User: The target is the putative L,D-transpeptidase YkuD from Bacillus subtilis.

Target sequence: MLTYQVKQGDTLNSIAADFRISTAALLQANPSLQAGLTAGQSIVIPGLPDPYTIPYHIAVSIGAKTLTLSLNNRVMKTYPIAVGKILTQTPTGEFYIINRQRNPGGPFGAYWLSLSKQHYGIHGTNNPASIGKAVSKGCIRMHNKDVIELASIVPNGTRVTINR

Starting nanobody, numbered sequentially: QWQLVESGGGLVQAGGSLRLSCTASGFTESIDLMGWYRQTAGNEREWVAFIYTDGTTWYADSVKGRFTISRDNAKNTVYLQMNSLKPEDTAVYYCAATSEGWGPSEQYWGQGTPVTVSS

Modelled complex:
Amino acid sequence: MLTYQVKQGDTLNSIAADFRISTAALLQANPSLQAGLTAGQSIVIPGLPDPYTIPYHIAVSIGAKTLTLSLNNRVMKTYPIAVGKILTQTPTGEFYIINRQRNPGGPFGAYWLSLSKQHYGIHGTNNPASIGKAVSKGCIRMHNKDVIELASIVPNGTRVTINR
Amino acid sequence: QWQLVESGGGLVQAGGSLRLSCTASGFTESIDLMGWYRQTAGNEREWVAFIYTDGTTWYADSVKGRFTISRDNAKNTVYLQMNSLKPEDTAVYYCAATSEGWGPSEQYWGQGTPVTVSS
């Protein structure tokens, strides 16, 4: 199962929101959390595999507006993306793909992949002119063919690193 | 409490027109997308058209050129003008309100307004 390192400023509620699980499910998987939450503590996120068993890694460059997929540390593909506007920038840090929805349509295009940050995801678009620009409210947009391919390759639990 | 109030559905002959409207009120969260899905019996809801608060529009291929989505920001109302209607446009049309970052599972829905297009 995925093990998450608690960061300074995290709460039980914020971790539960980020991983789209209930606080009850989080407490059931981690009985020691009833005594409190400590930065640096390792906790188990139920329903996700151990990311270190997954040979894929996703690297996002906000500045380059690219998403790079690697297998065993070798670059497989680099995709163009849209990222957040100046006022709603895409968050930097280390995340995981935690759930998905195939063919949601509308503003989400052909696929939606949730990141382990509340209100952020990787998704398709029906506005391909936006790709390559800083125009979203923080989500990572991909061409529909690209996000379909990405979703077919990487499982839930895949690590996502987002840098400037 | 939030509301999405739909109107404008009905019966129309093929080749005809209808105008749907949806008025949003009472949302405490930032809603930046409104639009329409439709559903036939036994099938999943399919998206039809969406519009951002800045006026950017998106259309499903099946309705492009026939349907026009617009909004009146002063009234918090979104309209779907449906022209050149076909029998395959028969469905229950649902207003949806959302934000890009919420994902597809966190949308607000109206009650639906039925549209029937007779041949």

All structures and binding effects here are computed, not measured.

What do T98→I and Q107→R in the binder's CDR3 do?

Reply: They are predicted to weaken binding. Both original residues graze target F108; isoleucine now packs against it, and arginine hydrogen-bonds to target Q101. However, the pose shifts and binder D32 and W47 lose packing, which may outweigh those additions.

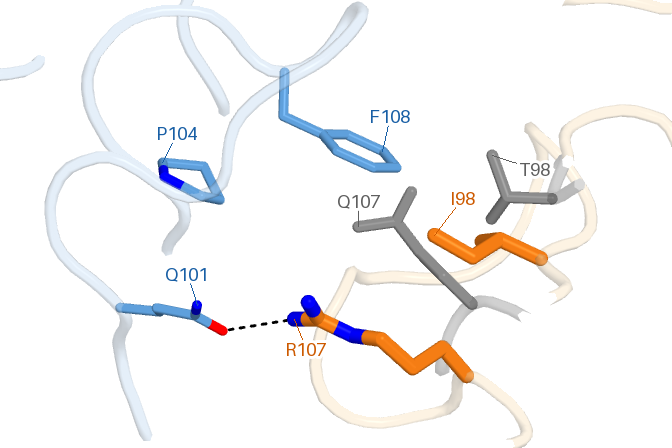
T98→I and Q107→R near target Q101 and F108, with old side chains gray, new ones orange and target residues blue. Dashes in these pictures mark polar contacts in a single prediction; the description keeps to bonds found in a majority of the models.

User: What about P104→I and E106→T in the same loop?

Reply: This is a large predicted loss. Binder P104 originally nestles among target Q101, P104, F108 and W112, while binder E106 skims target H119. No reliable pose emerges for the variant, so its contacts cannot be interpreted.

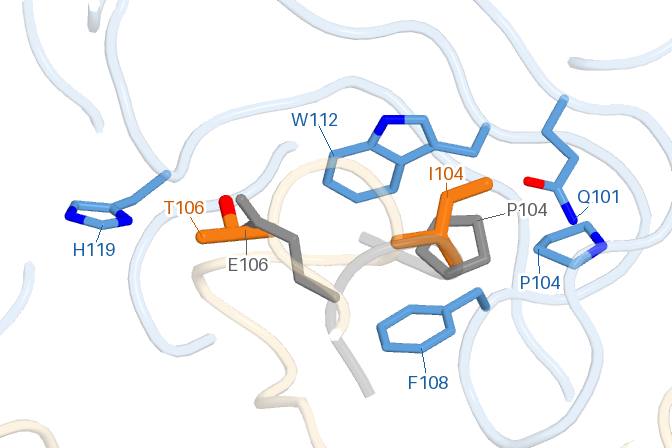
P104→I and E106→T with target P104, F108, W112 and H119.

User: And T98→I with S105→T?

Reply: The pair is predicted to bind better and becomes the best design so far. Isoleucine again meets target F108. Where serine only brushed target Q101, threonine hydrogen-bonds to target N99 and S114 and packs against N99, R100 and W112. The pose also shifts, so the benefit may extend beyond either residue.

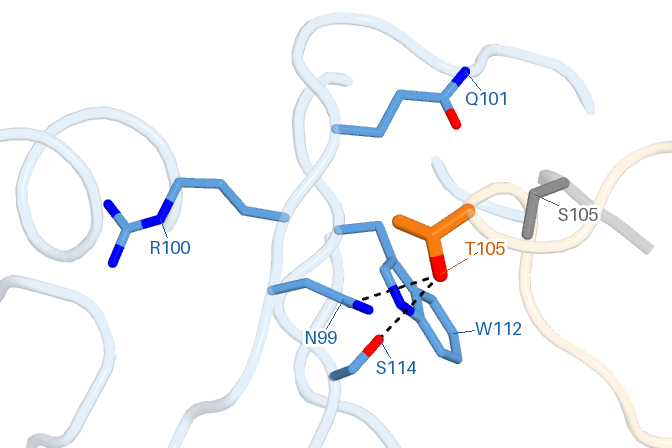
S105→T among target N99, R100, W112 and S114.

User: From there, W58→Q in CDR2 and G101→N in CDR3?

Reply: Binding is predicted to be much weaker. Tryptophan covers target G106 and P107, whereas glutamine lies against target N126. Asparagine reaches target K137, but that probably cannot replace a broad ring resting on the loop.

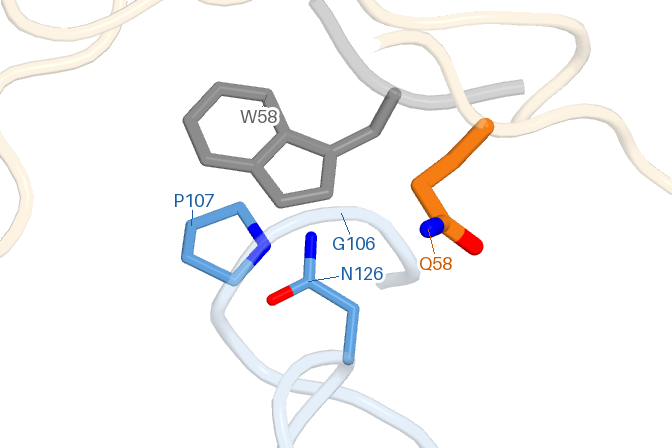
W58→Q beside target G106, P107 and N126.

User: How do Y52→R in CDR2 and T105→S fare?

Reply: They give a slight predicted gain, and both are kept. Arginine, like tyrosine, hardly reaches target P107. Serine gives up threonine's packing but retains the hydrogen bonds to target N99 and S114 and adds one to W112, suggesting the hydroxyl matters most.

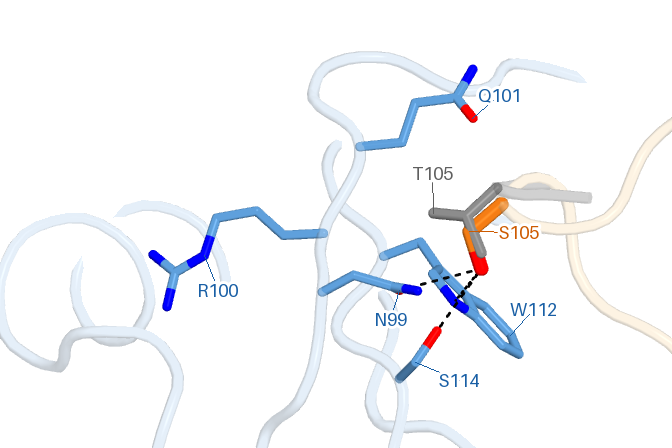
T105→S among target N99, W112 and S114.

User: What happens with G103→V and P104→I?

Reply: This step is computed to be unfavorable. Valine adds packing on target W112 and H119, and isoleucine keeps proline's partners. Yet binder L33, F50 and I98 lose contacts along target G106 to F108, perhaps because the added bulk changes how the binder sits.

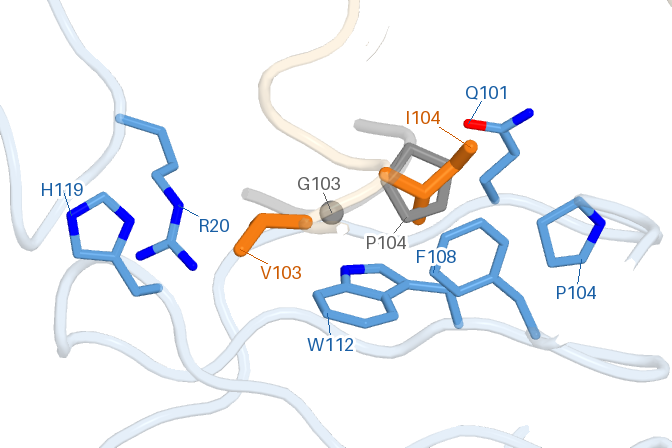
G103→V and P104→I near target P104, F108, W112 and H119.

User: And L33→W in CDR1 with S105→Y?

Reply: That design is predicted to bind far worse. In a shifted pose, position 33 keeps target P107 but trades F108 for N126. Tyrosine bonds to target Q101 and the R100 backbone in place of serine's partners, plausibly because its ring does not fit the same space.

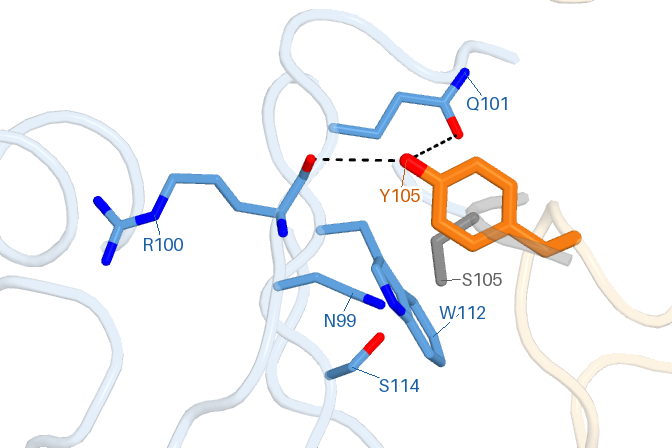
S105→Y near target N99, R100, Q101 and S114.

User: What about P104→G and S105→A?

Reply: They are predicted to weaken binding greatly. Glycine loses proline's packing against target P104, F108 and W112, and alanine has no hydroxyl for target N99, W112 or S114. Glycine may also loosen CDR3.

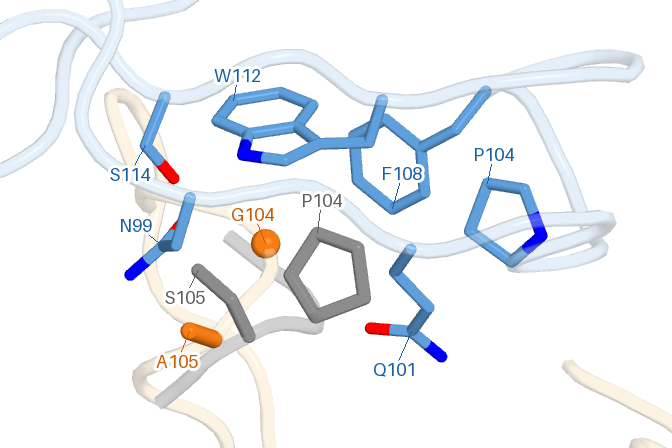
P104→G and S105→A with target N99, F108, W112 and S114.

User: What do S105→T and Q107→R do together?

Reply: The result is predicted to bind slightly more tightly and is now the best design so far. Threonine keeps the bonds to target N99 and S114 and packs against N99. Arginine hydrogen-bonds to target Q101, which glutamine only grazed. Q107→R was also in the unfavorable first step, so context seems to matter.

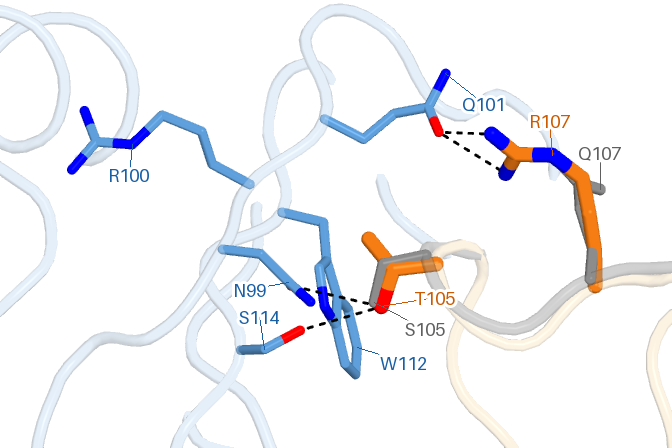
S105→T and Q107→R near target N99, Q101 and S114.

User: And T105→A with E106→D?

Reply: A predicted loss follows. Alanine drops the hydrogen bonds to target N99 and S114. Aspartate preserves glutamate's salt bridge to target R20 and bonds to N99, but lets go of H119. Either substitution could be responsible.

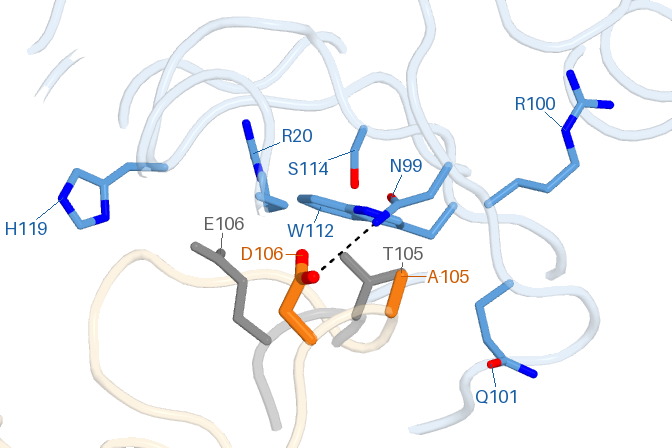
T105→A and E106→D with target R20, N99, S114 and H119.

User: How about G101→E and R107→S?

Reply: These are predicted to bind worse. Glutamate, like glycine, scarcely engages the target, while serine loses arginine's bond to target Q101. Binder F50 also leaves target G105 and G106, which may add to the cost.

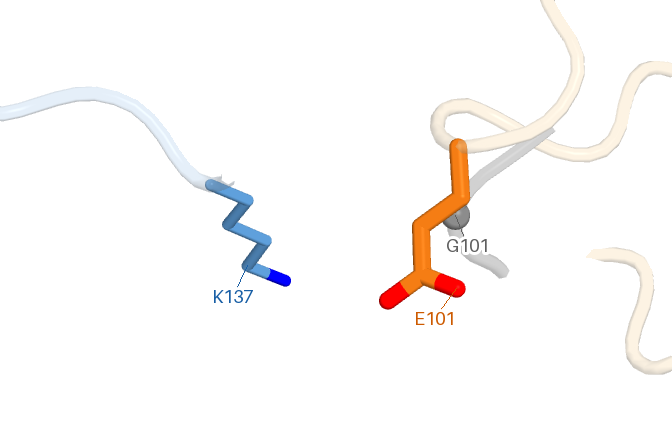
G101→E near target K137.

User: What comes of L33→Y and W58→T?

Reply: The step is computed to be strongly unfavorable. Tyrosine retains leucine's contact with target P107 but not F108, and threonine loses tryptophan's hold on target G106 and P107. The pose shifts, suggesting that this hydrophobic cover helps seat the binder.

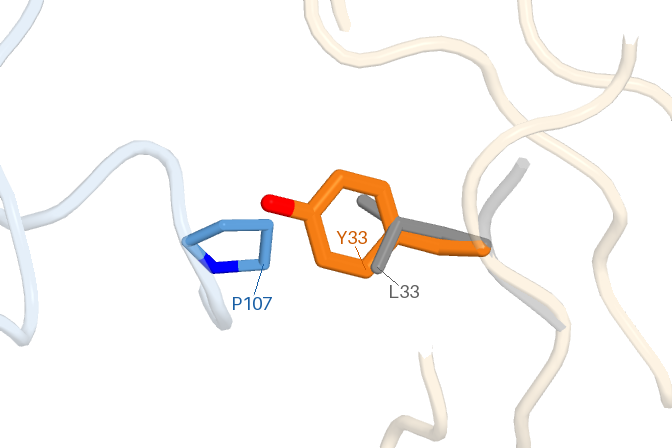
L33→Y beside target P107, with the old binder laid onto the new pose.

User: And I98→R with G101→R?

Reply: The predicted loss is large. Position 98 still packs against target F108, and arginine 101 reaches target Y120 and K137, which glycine did not. But binder L33 leaves target F108 and binder T105 loses its bond to target S114, so the new contacts may displace more useful ones.

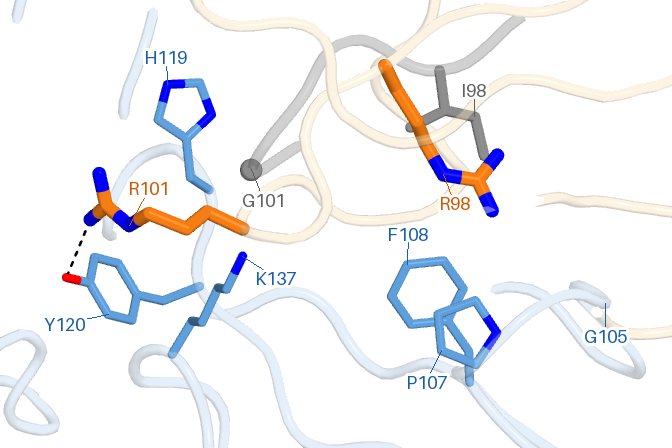
I98→R and G101→R near target F108, Y120 and K137.

User: What about F50→V in CDR2 with P104→L?

Reply: This variant is predicted to bind much more weakly. Phenylalanine spans target G105 and G106, while valine reaches only G106. Leucine exchanges proline's nonpolar partners for target Q101, and the pose moves.

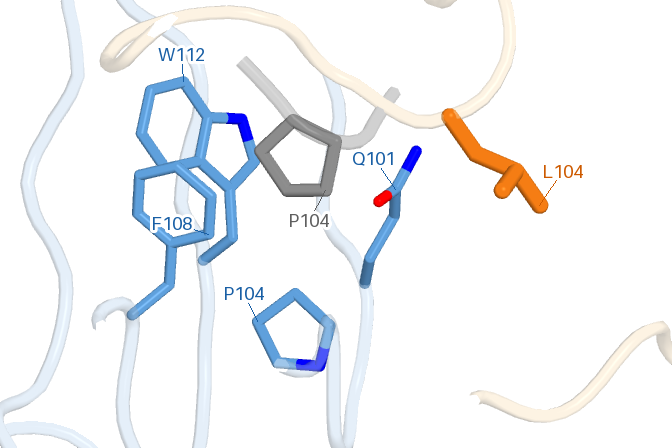
P104→L with target Q101, P104, F108 and W112.

User: How do W102→L and P104→W compare?

Reply: They are computed to be highly unfavorable. Leucine still contacts target H119, and the new tryptophan meets target Q101, P104 and W112 but misses F108. Binder E106 and R107 lose hydrogen bonds, possibly as CDR3 adjusts to the larger ring.

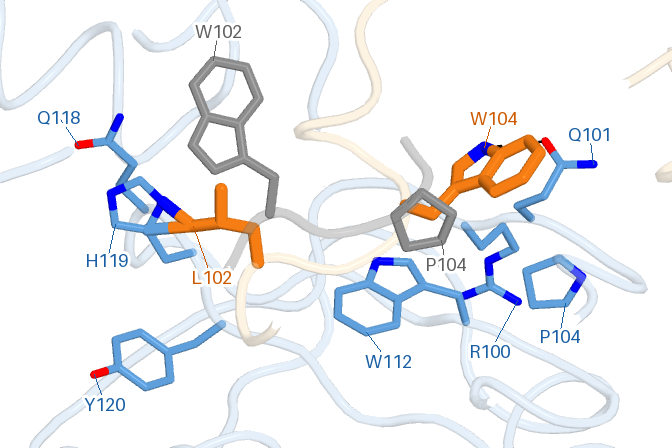
W102→L and P104→W near target Q101, P104, W112 and H119.

User: And R52→M with P104→D?

Reply: Binding is predicted to weaken sharply. Position 52 goes from marginal contact to nothing steady. Aspartate hydrogen-bonds to target W112 and S114 but abandons target P104 and F108. Placing a charge in proline's largely nonpolar niche is probably costly.

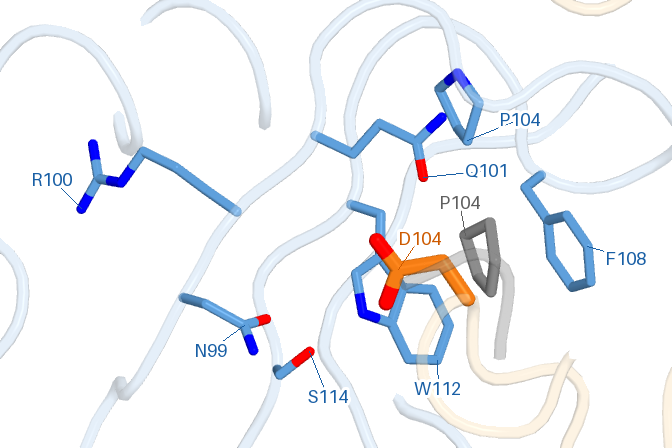
P104→D among target Q101, F108, W112 and S114.

User: What do W102→Q and G103→M do?

Reply: They bring a large predicted loss. Glutamine forfeits tryptophan's packing and hydrogen bond with target H119. Methionine reaches target W112, H119 and C139, far more than glycine does, but apparently cannot compensate.

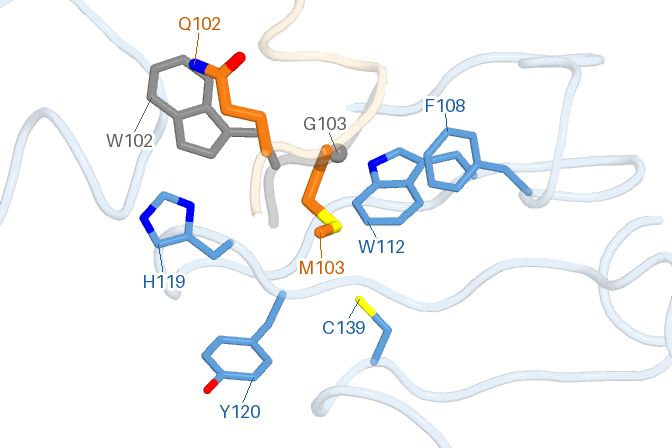
W102→Q and G103→M near target W112, H119 and C139.

User: What about T56→G in CDR2 with E106→Y?

Reply: The pair is predicted to bind far worse. Neither residue at 56 makes steady contact. Tyrosine packs against target R20 and bonds to its backbone, but glutamate's salt bridge and its bond to target H119 are gone, suggesting an acid suits this spot.

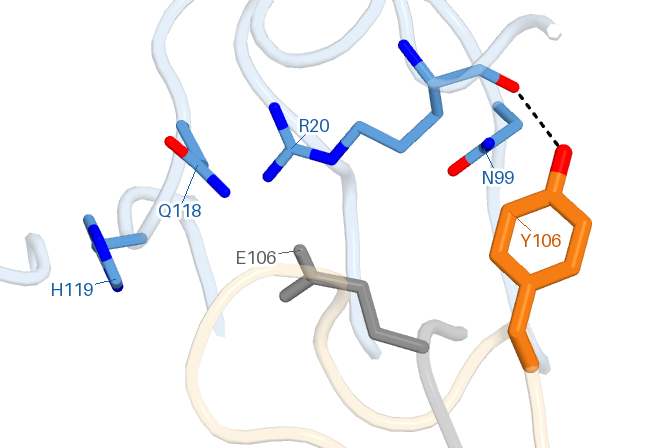
E106→Y near target R20 and H119.

User: Which design is best overall, and what does this target want?

Reply: The best carries Y52→R, T98→I, S105→T and Q107→R. It is predicted to bind far better than the start, with moderate confidence in the modelled interface.

Final sequence: QWQLVESGGGLVQAGGSLRLSCTASGFTESIDLMGWYRQTAGNEREWVAFIRTDGTTWYADSVKGRFTISRDNAKNTVYLQMNSLKPEDTAVYYCAAISEGWGPTERYWGQGTPVTVSS

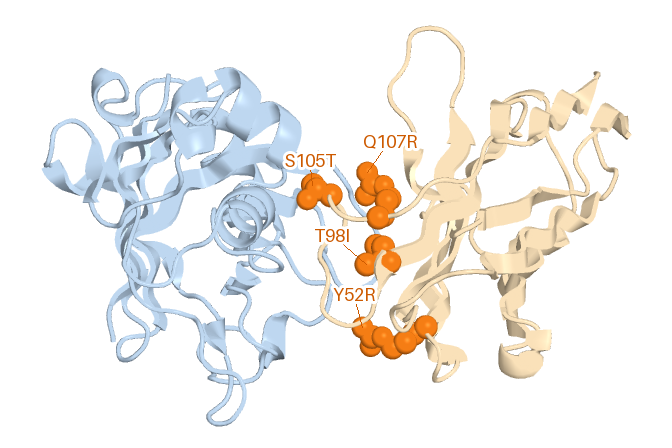
The final complex, with the target pale blue, the binder pale orange and side chains that differ from the start as orange spheres.

The predictions favor hydrophobic cover over the target loop from P104 to F108, supplied by binder L33, W47, F50, W58 and I98. In the framework, binder Y37 bonds to that loop's backbone, and binder E44 forms a salt bridge with target R102.

In CDR3, they favor proline at 104 against target P104, F108 and W112, followed by a small hydroxyl side chain, threonine or serine, for target N99 and S114. Around these sit tryptophan at 102 for target H119, glutamate at 106 for target R20 and H119, and arginine at 107 for target Q101.

They disfavor replacing binder P104, enlarging glycines 101 and 103, putting aromatics at 33, shrinking the aromatics at 50, 58 and 102, or using alanine or tyrosine at 105. Because the substitutions come in pairs, each single-position preference remains an inference.